Student: One glutamate stands out in a loop of this target, a DUF2249 domain-containing protein from Gammaproteobacteria. The starting antibody Fv meets both its side chain and its backbone.

The target sequence is: MSRPGELCCDVQDLPAPEPMNEVLKALEQIQPGGYVRMMHRMEPGPLYGVLRDMGYEYQIQLQGEAPFELMIYHKGDELALQRLAQAYGDLER

The starting Fv is: VH: EVQLVESGGGLVQPGGSLRLSCAASGFTFNYTSVHWVRQAPGKGLEWVASIYPDRDKKYYADSVKGRFTISADTSKNTAYLQMNSLRAEDTAVYYCARLGPNDMDNDLAYWGQGTLVTVSS VL: DIQMTQSPSSLSASVGDRVTITCRASQSIGKDVAWYQQKPGKAPKLLIYSTSHLESGVPSRFSGSRSGTDFTLTISSLQPEDFATYYCQQAGFASIPTFGQGTKVEIK

Structure prediction before any mutation:
């Protein structure tokens, strides 16, 4: 928990609908320059549309601490992007 | 009432093509993944293909890779399976299946009635 | 790729019997296993998700459990409407669903 701006949200072992609820709650907590690191086991299909509609963008890390990790931040947040690049390098969109 | 309806099945000769459709009705569209699962006569369930439209991410079983193409039109709440170079072993009932609205796993809560594809001379 | 190996392939039982069906994953997959019931000529119906959570409307005589990579569906007292084929499925790994071979439960 030492990465600047990162809020970890591990939903790997939660049953529906808890993963969605936890991610949305975490997104309410981040400030400018912050991002949510959602840790899951697979593509979070229903989440992508929700994020787009709410004005978020994301980047993907496969085979991190969890098999599928989604780094979620407000569209246009340059500080969040800088922090992501510093922590993880070049991630997939 | 929530419904998934497959269509497009029928009798086709080996080497032929068919396009299957999976239309959803009776619910607000929040589903971003669609899964095709087939069942040959007297056999078990076999996953065929999946699509996650928001990333345009597609997955295929090895048995159909290169011959089948999955696609989706999210504005019409409809997915498609284009099946080319059909073989006798592709004979099956084809189901489409989808997640519940807040389910981030492949717990397939919604299934269509299935559409029969018969590949025979 | 993950394989789900289901046993037995078929069984015969009487109304009122306790029935147990086992599904083994080829590697560790956590708790993301679903169980489906399928009757002849019908689409599969989701019974249990996340190993042990009953889908809405499913009778409490159905239960699920896990021990390591072994997953179990139990019907505590078999009813006439339970004669069907049952499938396990890994639901949360590798972004694709993978099914077991199925277990046919027949009237003895």
């Amino acid at each position: 928990m030492s990465r600047p701006g990162e809020l970890c949200c591990d939903v790997q072992d939660l049953p529906a609908p808890e993963p969605m609820n936890e991610v949305l709650k975490a997104l309410e907590q981040i400030q400018p320059g912050g991002y949510v690191r959602m840790m899951h086991r697979m593509e979070p299909g229903p989440l992508y549309g929700v994020l787009r509609d709410m004005g978020y963008e994301y980047q993907i890390q496969l085979q991190g601490e969890a098999p599928f990790e989604l780094m979620i931040y407000h569209k246009g947040d340059e500080l969040a992007l800088q922090r992501l690049a510093q922590a993880y390098g070049d991630l997939e969109r | 009432e929530v419904q998934l309806v497959e269509s497009g099945g029928g009798l086709v000769q080996p080497g032929g093509s068919l396009r299957l459709s999976c239309a959803a009705s009776g619910f607000t569209f929040n589903y971003t993944s669609v899964h095709w699962v087939r069942q040959a006569p007297g056999k078990g369930l076999e996953w065929v293909a999946s699509i996650y439209p928001d990333r345009d991410k597609k997955y295929y079983a090895d048995s159909v890779k290169g011959r089948f193409t999955i696609s989706a039109d999210t504005s019409k709440n409809t997915a498609y399976l284009q099946m080319n170079s059909l073989r006798a072993e592709d004979t099956a009932v084809y189901y489409c299946a989808r997640l519940g609205p807040n389910d981030m796993d492949n717990d397939l809560a919604y299934w269509g009635q299935g559409t029969l594809v018969t590949v025979s001379s | 790729d993950i394989q789900m190996t289901q046993s037995p392939s078929s069984l015969s039982a009487s109304v009122g019997d306790r029935v147990t069906i086992t599904c083994r994953a080829s590697q560790s997959i956590g708790k993301d296993v679903a169980w489906y019931q399928q009757k002849p000529g019908k689409a599969p119906k989701l019974l249990i998700y996340s190993t042990s959570h009953l889908e809405s409307g499913v009778p409490s005589r159905f239960s699920g459990s896990r021990s390591g990579t072994d997953f179990t569906l139990t019907i505590s007292s078999l009813q006439p409407e339970d004669f069907a084929t049952y499938y396990c499925q890994q639901a949360g790994f590798a972004s694709i669903p993978t099914f077991g071979q199925g277990t046919k439960v027949e009237i003895k």

Tutor: That is target E43. Numbering runs sequentially along each chain, and residues without a heavy-chain or light-chain label are the target's. Every structure and binding effect here is a computational prediction, with no experimental measurement behind it.

Student: The first mutant has heavy-chain T to Y at position 32, R to T at position 55 and M to L at position 104. What happens?

Tutor: The threonine touches G45, the arginine forms salt bridges with E43 and E92, and the methionine lies against P19, M38, P44 and L47. Computed binding goes down sharply. No reliable pose emerges, and the three effects cannot be separated.

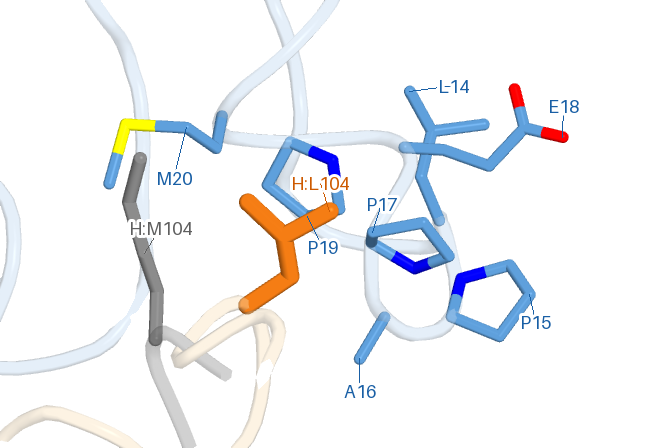
Heavy-chain M to L at position 104, overlaid on the parent's pose near P19 and M20, with the old side chain gray, the new orange and the target blue. Here and below, any dashes link polar atoms that lie close in one sampled model; the text follows the consensus of the predictions, so the two can differ.

Student: What about heavy-chain Y to W at position 52, with light-chain A to S at position 91 and A to T at position 94?

Tutor: The tyrosine rests on M42, E43 and G45, while the alanines graze M42 and R41 respectively. This is a predicted loss, with an uncertain pose. Each replacement is larger, so crowding is possible.

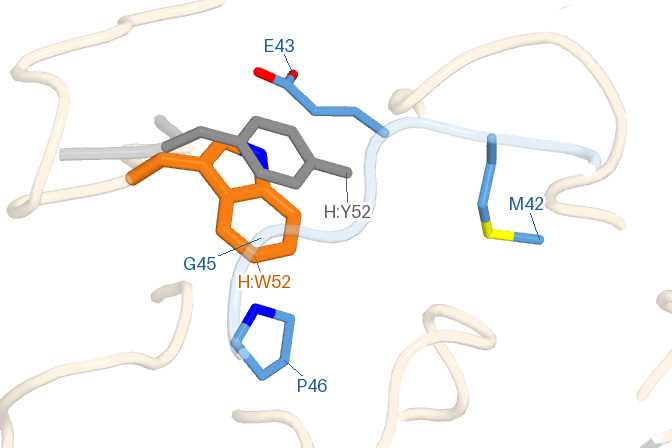
Heavy-chain Y to W at position 52, beside M42, E43 and G45.

Student: And heavy-chain M to L at position 104 alone?

Tutor: Besides its nonpolar contacts, the methionine makes a backbone hydrogen bond to H40. Computed binding goes up, and this mutant becomes the parent. Leucine keeps that bond, gives up M38 and adds packing against M20, H40 and P46. Its compact, branched shape probably suits this hydrophobic patch.

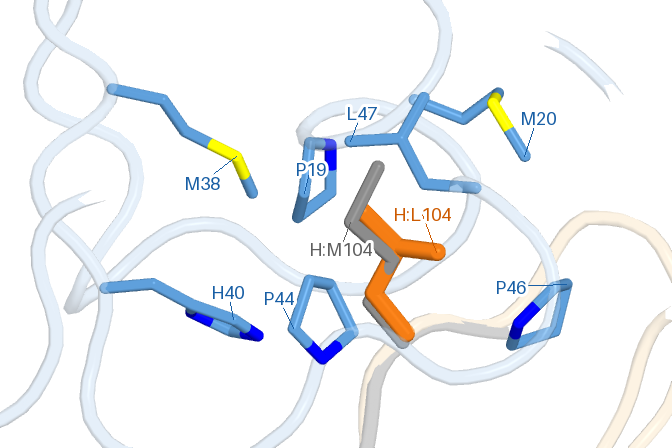
Heavy-chain M to L at position 104, among P19, M20, H40, P44, P46 and L47.

Student: How does light-chain G to K at position 92 fare?

Tutor: The glycine just brushes R41 and M42. The substitution is computed to be strongly unfavorable, leaving no dependable pose. Lysine may be too large, or its charge may repel R41.

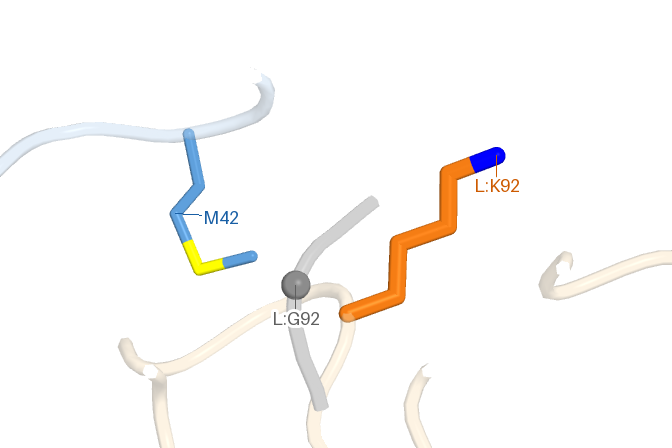
Light-chain G to K at position 92, near M42.

Student: Suppose the heavy chain takes Y to S at position 52, R to Y at position 55 and N to I at position 106?

Tutor: The tyrosine and asparagine both touch M42, and the arginine pairs with E43 and E92. The result is a large predicted loss, without a settled pose. Removing both a ring and a charge from beside E43 could explain it.

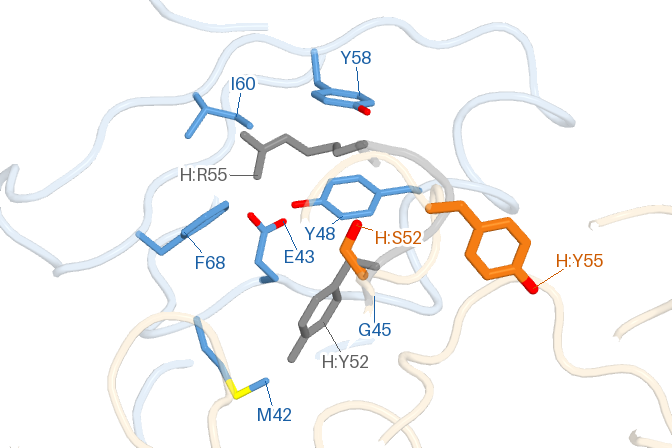
Heavy-chain R to Y at position 55 and Y to S at position 52, overlaid on the parent's pose near M42, E43 and Y48.

Student: What does heavy-chain T to Y at position 32 do by itself?

Tutor: In this parent the threonine sits against P46. Computed binding goes down steeply, and the pose becomes unreliable. There is probably no room for a ring against this helix, which may also account for the first mutant.

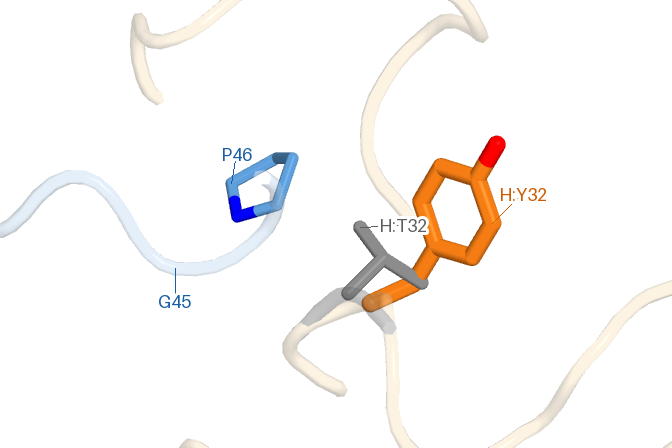
Heavy-chain T to Y at position 32, beside G45 and P46.

Student: And light-chain Y to L at position 49 with A to L at position 94?

Tutor: The framework tyrosine skims P15 and A16, and the alanine skims M42. Together the substitutions are computed to be very unfavorable, with no clear pose. Such faint contacts do not explain it.

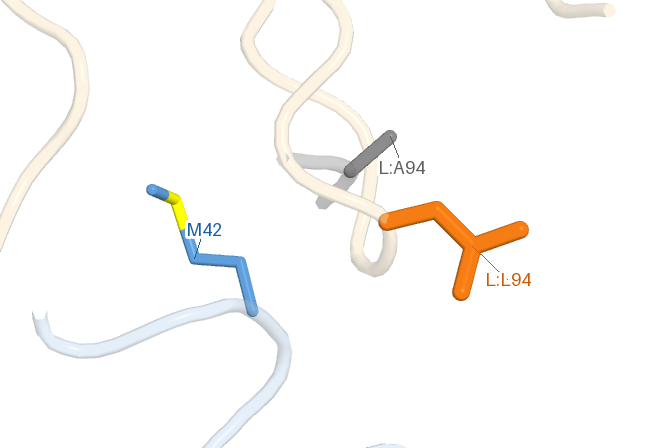
Light-chain A to L at position 94, overlaid on the parent's pose near M42.

Student: What of heavy-chain N to R at position 30 with R to T at position 55?

Tutor: The asparagine has no lasting target contact, whereas the arginine lies along Y48 and I60 and pairs with E43 and E92. A large predicted loss follows, with no trustworthy pose. The missing salt bridges are the likelier cause.

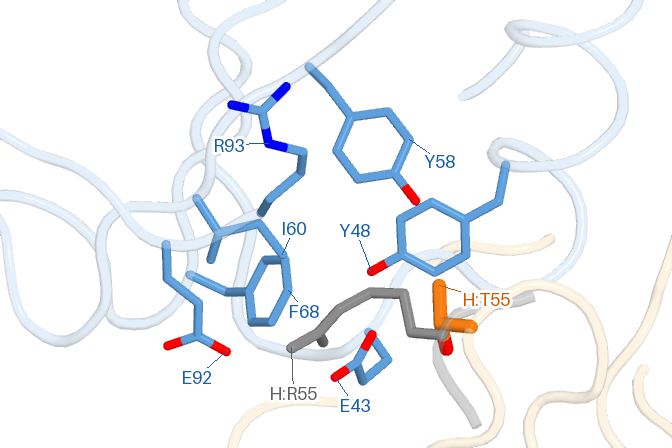
Heavy-chain R to T at position 55, overlaid on the parent's pose near E43, Y48 and E92.

Student: How about light-chain A to N at position 94?

Tutor: That alanine only grazes M42, yet computed binding goes far down and no firm pose remains. Threonine and leucine here also belong to losing mutants, suggesting that this loop needs a small residue.

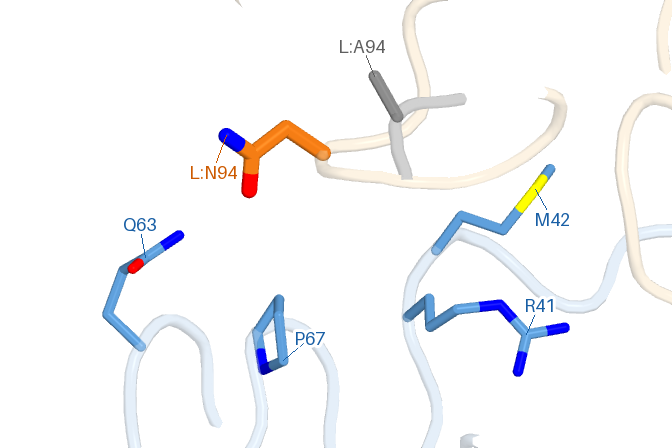
Light-chain A to N at position 94, near R41 and M42.

Student: Next come heavy-chain Y to D at position 31 and L to E at position 99, with light-chain S to N at position 95.

Tutor: The tyrosine brushes G45, P46 and R52, the leucine touches P46, and the serine hydrogen-bonds to the E43 backbone. This is a large predicted gain, and all three carry forward. The aspartate contacts G49 and forms a salt bridge with R52, despite the like charge of nearby D53. The glutamate still touches P46, and the asparagine keeps the backbone bond while adding M42. The new charge pair is a plausible cause, but no substitution is isolated.

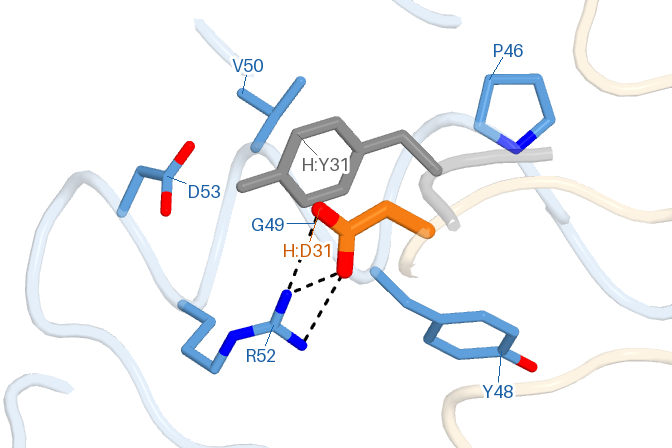
Heavy-chain Y to D at position 31, near G49, R52 and D53.

Student: What about heavy-chain Y to L at position 52 and N to S at position 102, with light-chain H to R at position 53?

Tutor: The tyrosine covers E43 and G45, the asparagine grazes A16, P17 and M20, and the histidine rests on P15. Computed binding goes down a long way. Yet leucine adds Y48, serine settles against M20, and arginine gains a salt bridge with E18, so the contacts do not explain the drop.

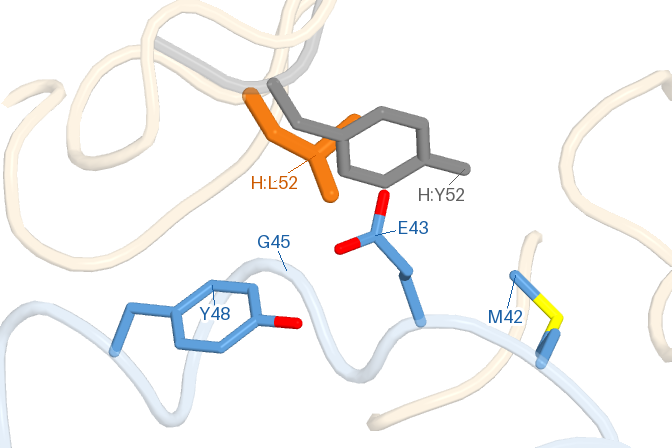
Heavy-chain Y to L at position 52, beside E43, G45 and Y48.

Student: And heavy-chain R to N at position 55 with D to N at position 103?

Tutor: The arginine has its salt bridges and touches Y48, Y58 and I60, while the aspartate touches A16. The pair is computed to be unfavorable. Heavy-chain N103 keeps A16, N55 of that chain hydrogen-bonds to E43 and Y48, and heavy-chain K57 and Y59 close in on E43. Neutral bonds seem a poor exchange for charge pairing.

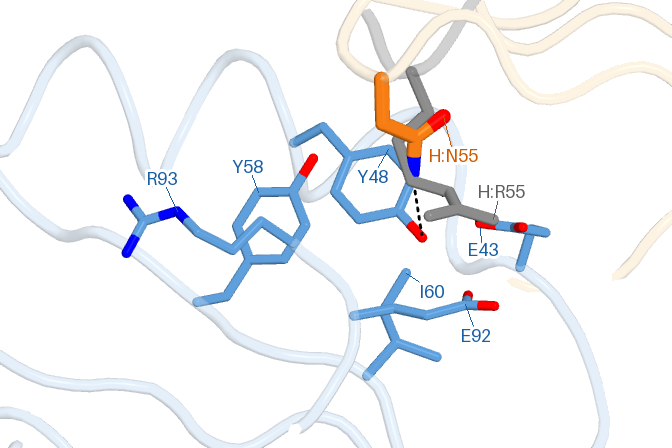
Heavy-chain R to N at position 55, near E43, Y48 and E92.

Student: What happens with heavy-chain Y to G at position 52 and Y to K at position 59?

Tutor: The first tyrosine lies over E43 and G45, and the second hydrogen-bonds to E43. The predicted loss is large, and the pose is unresolved. Losing both rings may leave the E43 loop unsupported.

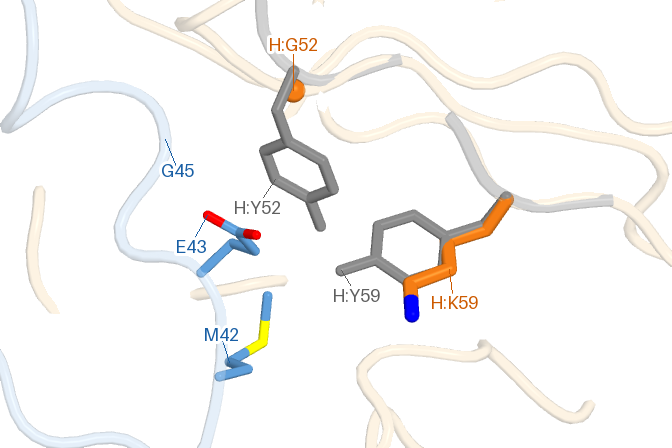
Heavy-chain Y to G at position 52 and Y to K at position 59, overlaid on the parent's pose near M42, E43 and G45.

Student: And heavy-chain R to D at position 55 with light-chain G to F at position 30?

Tutor: The arginine bridges to E43 and E92, and the glycine makes no consistent contact. Computed binding goes down heavily, with no convincing pose. Aspartate would face acidic neighbors and probably repel them, though the phenylalanine may contribute.

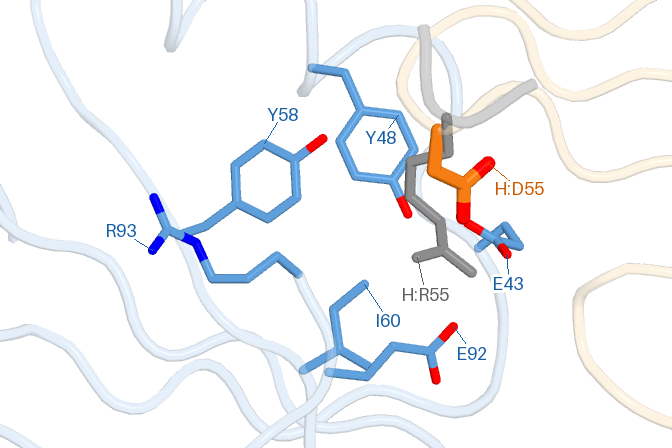
Heavy-chain R to D at position 55, overlaid on the parent's pose near E43 and E92.

Student: How do heavy-chain T to S at position 32 and D to E at position 54 fare?

Tutor: The threonine now only brushes G45, while the aspartate touches Y48 and pairs with R52. The combination is computed to be favorable and becomes the parent. Serine grazes G45 and P46. Glutamate keeps both partners and also packs against and hydrogen-bonds to Y58. Meanwhile heavy-chain Y52 trades G45 for M42, and heavy-chain R55 leaves Y48. The longer acid may help, but the serine could share the credit.

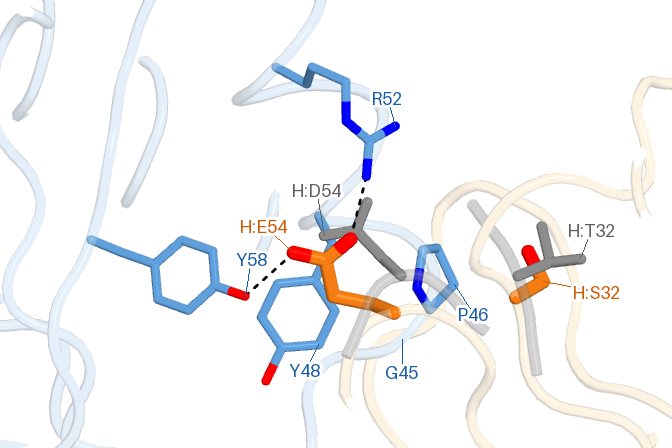
Heavy-chain D to E at position 54 and T to S at position 32, near G45, Y48, R52 and Y58.

Student: What about light-chain S to N at position 50?

Tutor: The serine rests on P15. Computed binding is essentially unchanged, so the parent stays. Asparagine keeps P15 and hydrogen-bonds to the D13 backbone, but heavy-chain E54 loses Y58 amid other shifts, perhaps offsetting that.

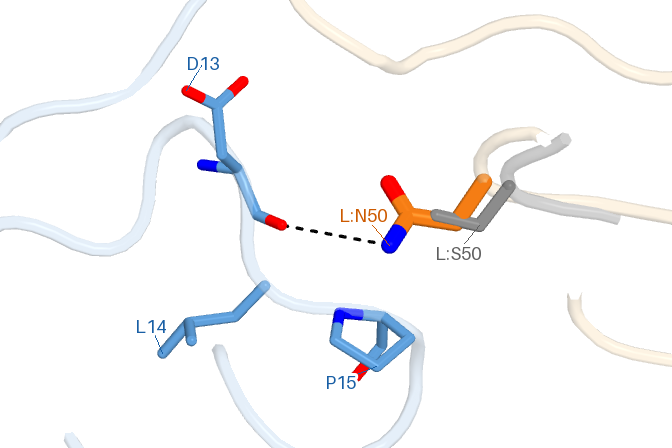
Light-chain S to N at position 50, beside D13, L14 and P15.

Student: And heavy-chain R to N at position 55 on its own?

Tutor: The arginine touches I60 and still pairs with E43 and E92. Replacing it gives a predicted loss. Asparagine makes only glancing contacts, and a new salt bridge from heavy-chain K57 to E43 apparently cannot compensate. This supports a need for arginine's reach and charge.

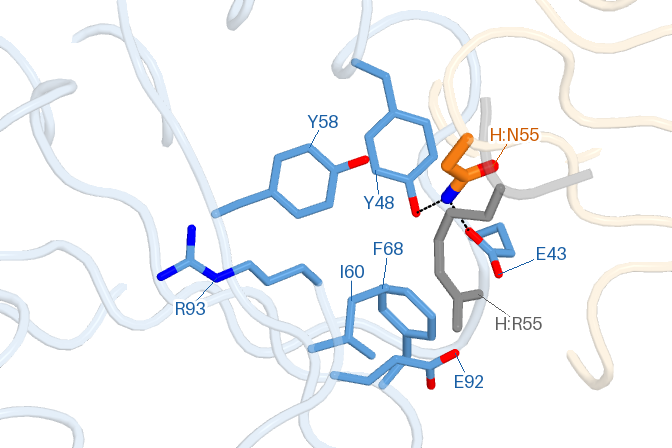
Heavy-chain R to N at position 55, near E43, I60 and E92.

Student: What of heavy-chain D to E at position 105 and N to G at position 106, with light-chain I to S at position 29?

Tutor: The aspartate skims H40 and M42, the asparagine contacts M42, and the isoleucine grazes R41. The predicted effect is about neutral, and the parent is kept. Glutamate reaches A16 and hydrogen-bonds to H40, while serine still grazes R41. However, glycine loosens the M42 contact and heavy-chain E54 again loses Y58, so the effects may cancel.

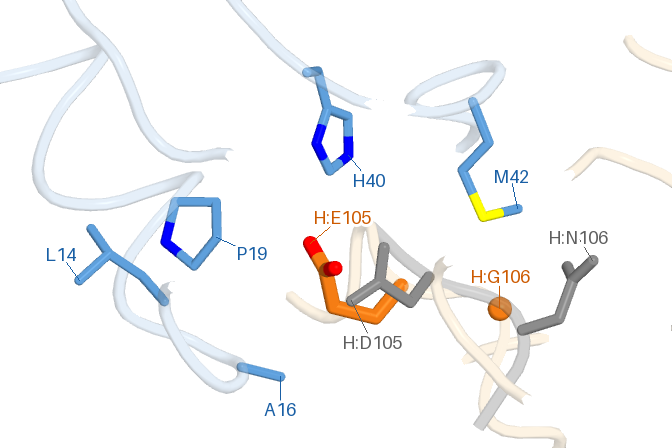
Heavy-chain D to E at position 105 and N to G at position 106, near A16, H40 and M42.

Student: Which design comes out best overall?

Tutor: The current parent, with heavy-chain D31, S32, E54, E99 and L104 and light-chain N95. Its computed binding is far above the starting design's, and its interface is predicted with confidence.

Its sequence is: VH: EVQLVESGGGLVQPGGSLRLSCAASGFTFNDSSVHWVRQAPGKGLEWVASIYPERDKKYYADSVKGRFTISADTSKNTAYLQMNSLRAEDTAVYYCAREGPNDLDNDLAYWGQGTLVTVSS VL: DIQMTQSPSSLSASVGDRVTITCRASQSIGKDVAWYQQKPGKAPKLLIYSTSHLESGVPSRFSGSRSGTDFTLTISSLQPEDFATYYCQQAGFANIPTFGQGTKVEIK

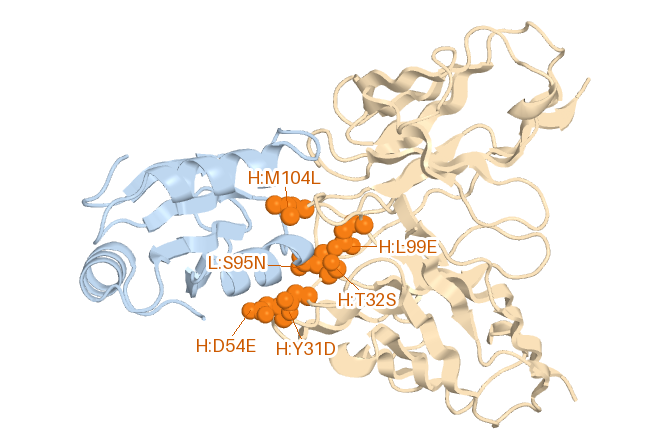
The final complex, with the target pale blue, the binder pale orange and the side chains that differ from the start as orange spheres.

Student: So what does this target want from a binder?

Tutor: The predictions favor a hydrophobic anchor flanked by matched charges. Leucine at heavy-chain 104 suits the patch formed by P19, M20, P44, P46 and L47. Arginine at heavy-chain 55 pairs with E43 and E92, and acids at heavy-chain 31 and 54 meet R52, though neither acid is tested alone. The M42 and E43 loop is held by asparagine at light-chain 95 and tyrosine at heavy-chain 52, whose replacements all occur in losing combinations.

They favor keeping heavy-chain 32 and light-chain 92 and 94 small. Avoid bulk at those positions, and avoid giving up the positive charge at heavy-chain 55, even for new hydrogen bonds.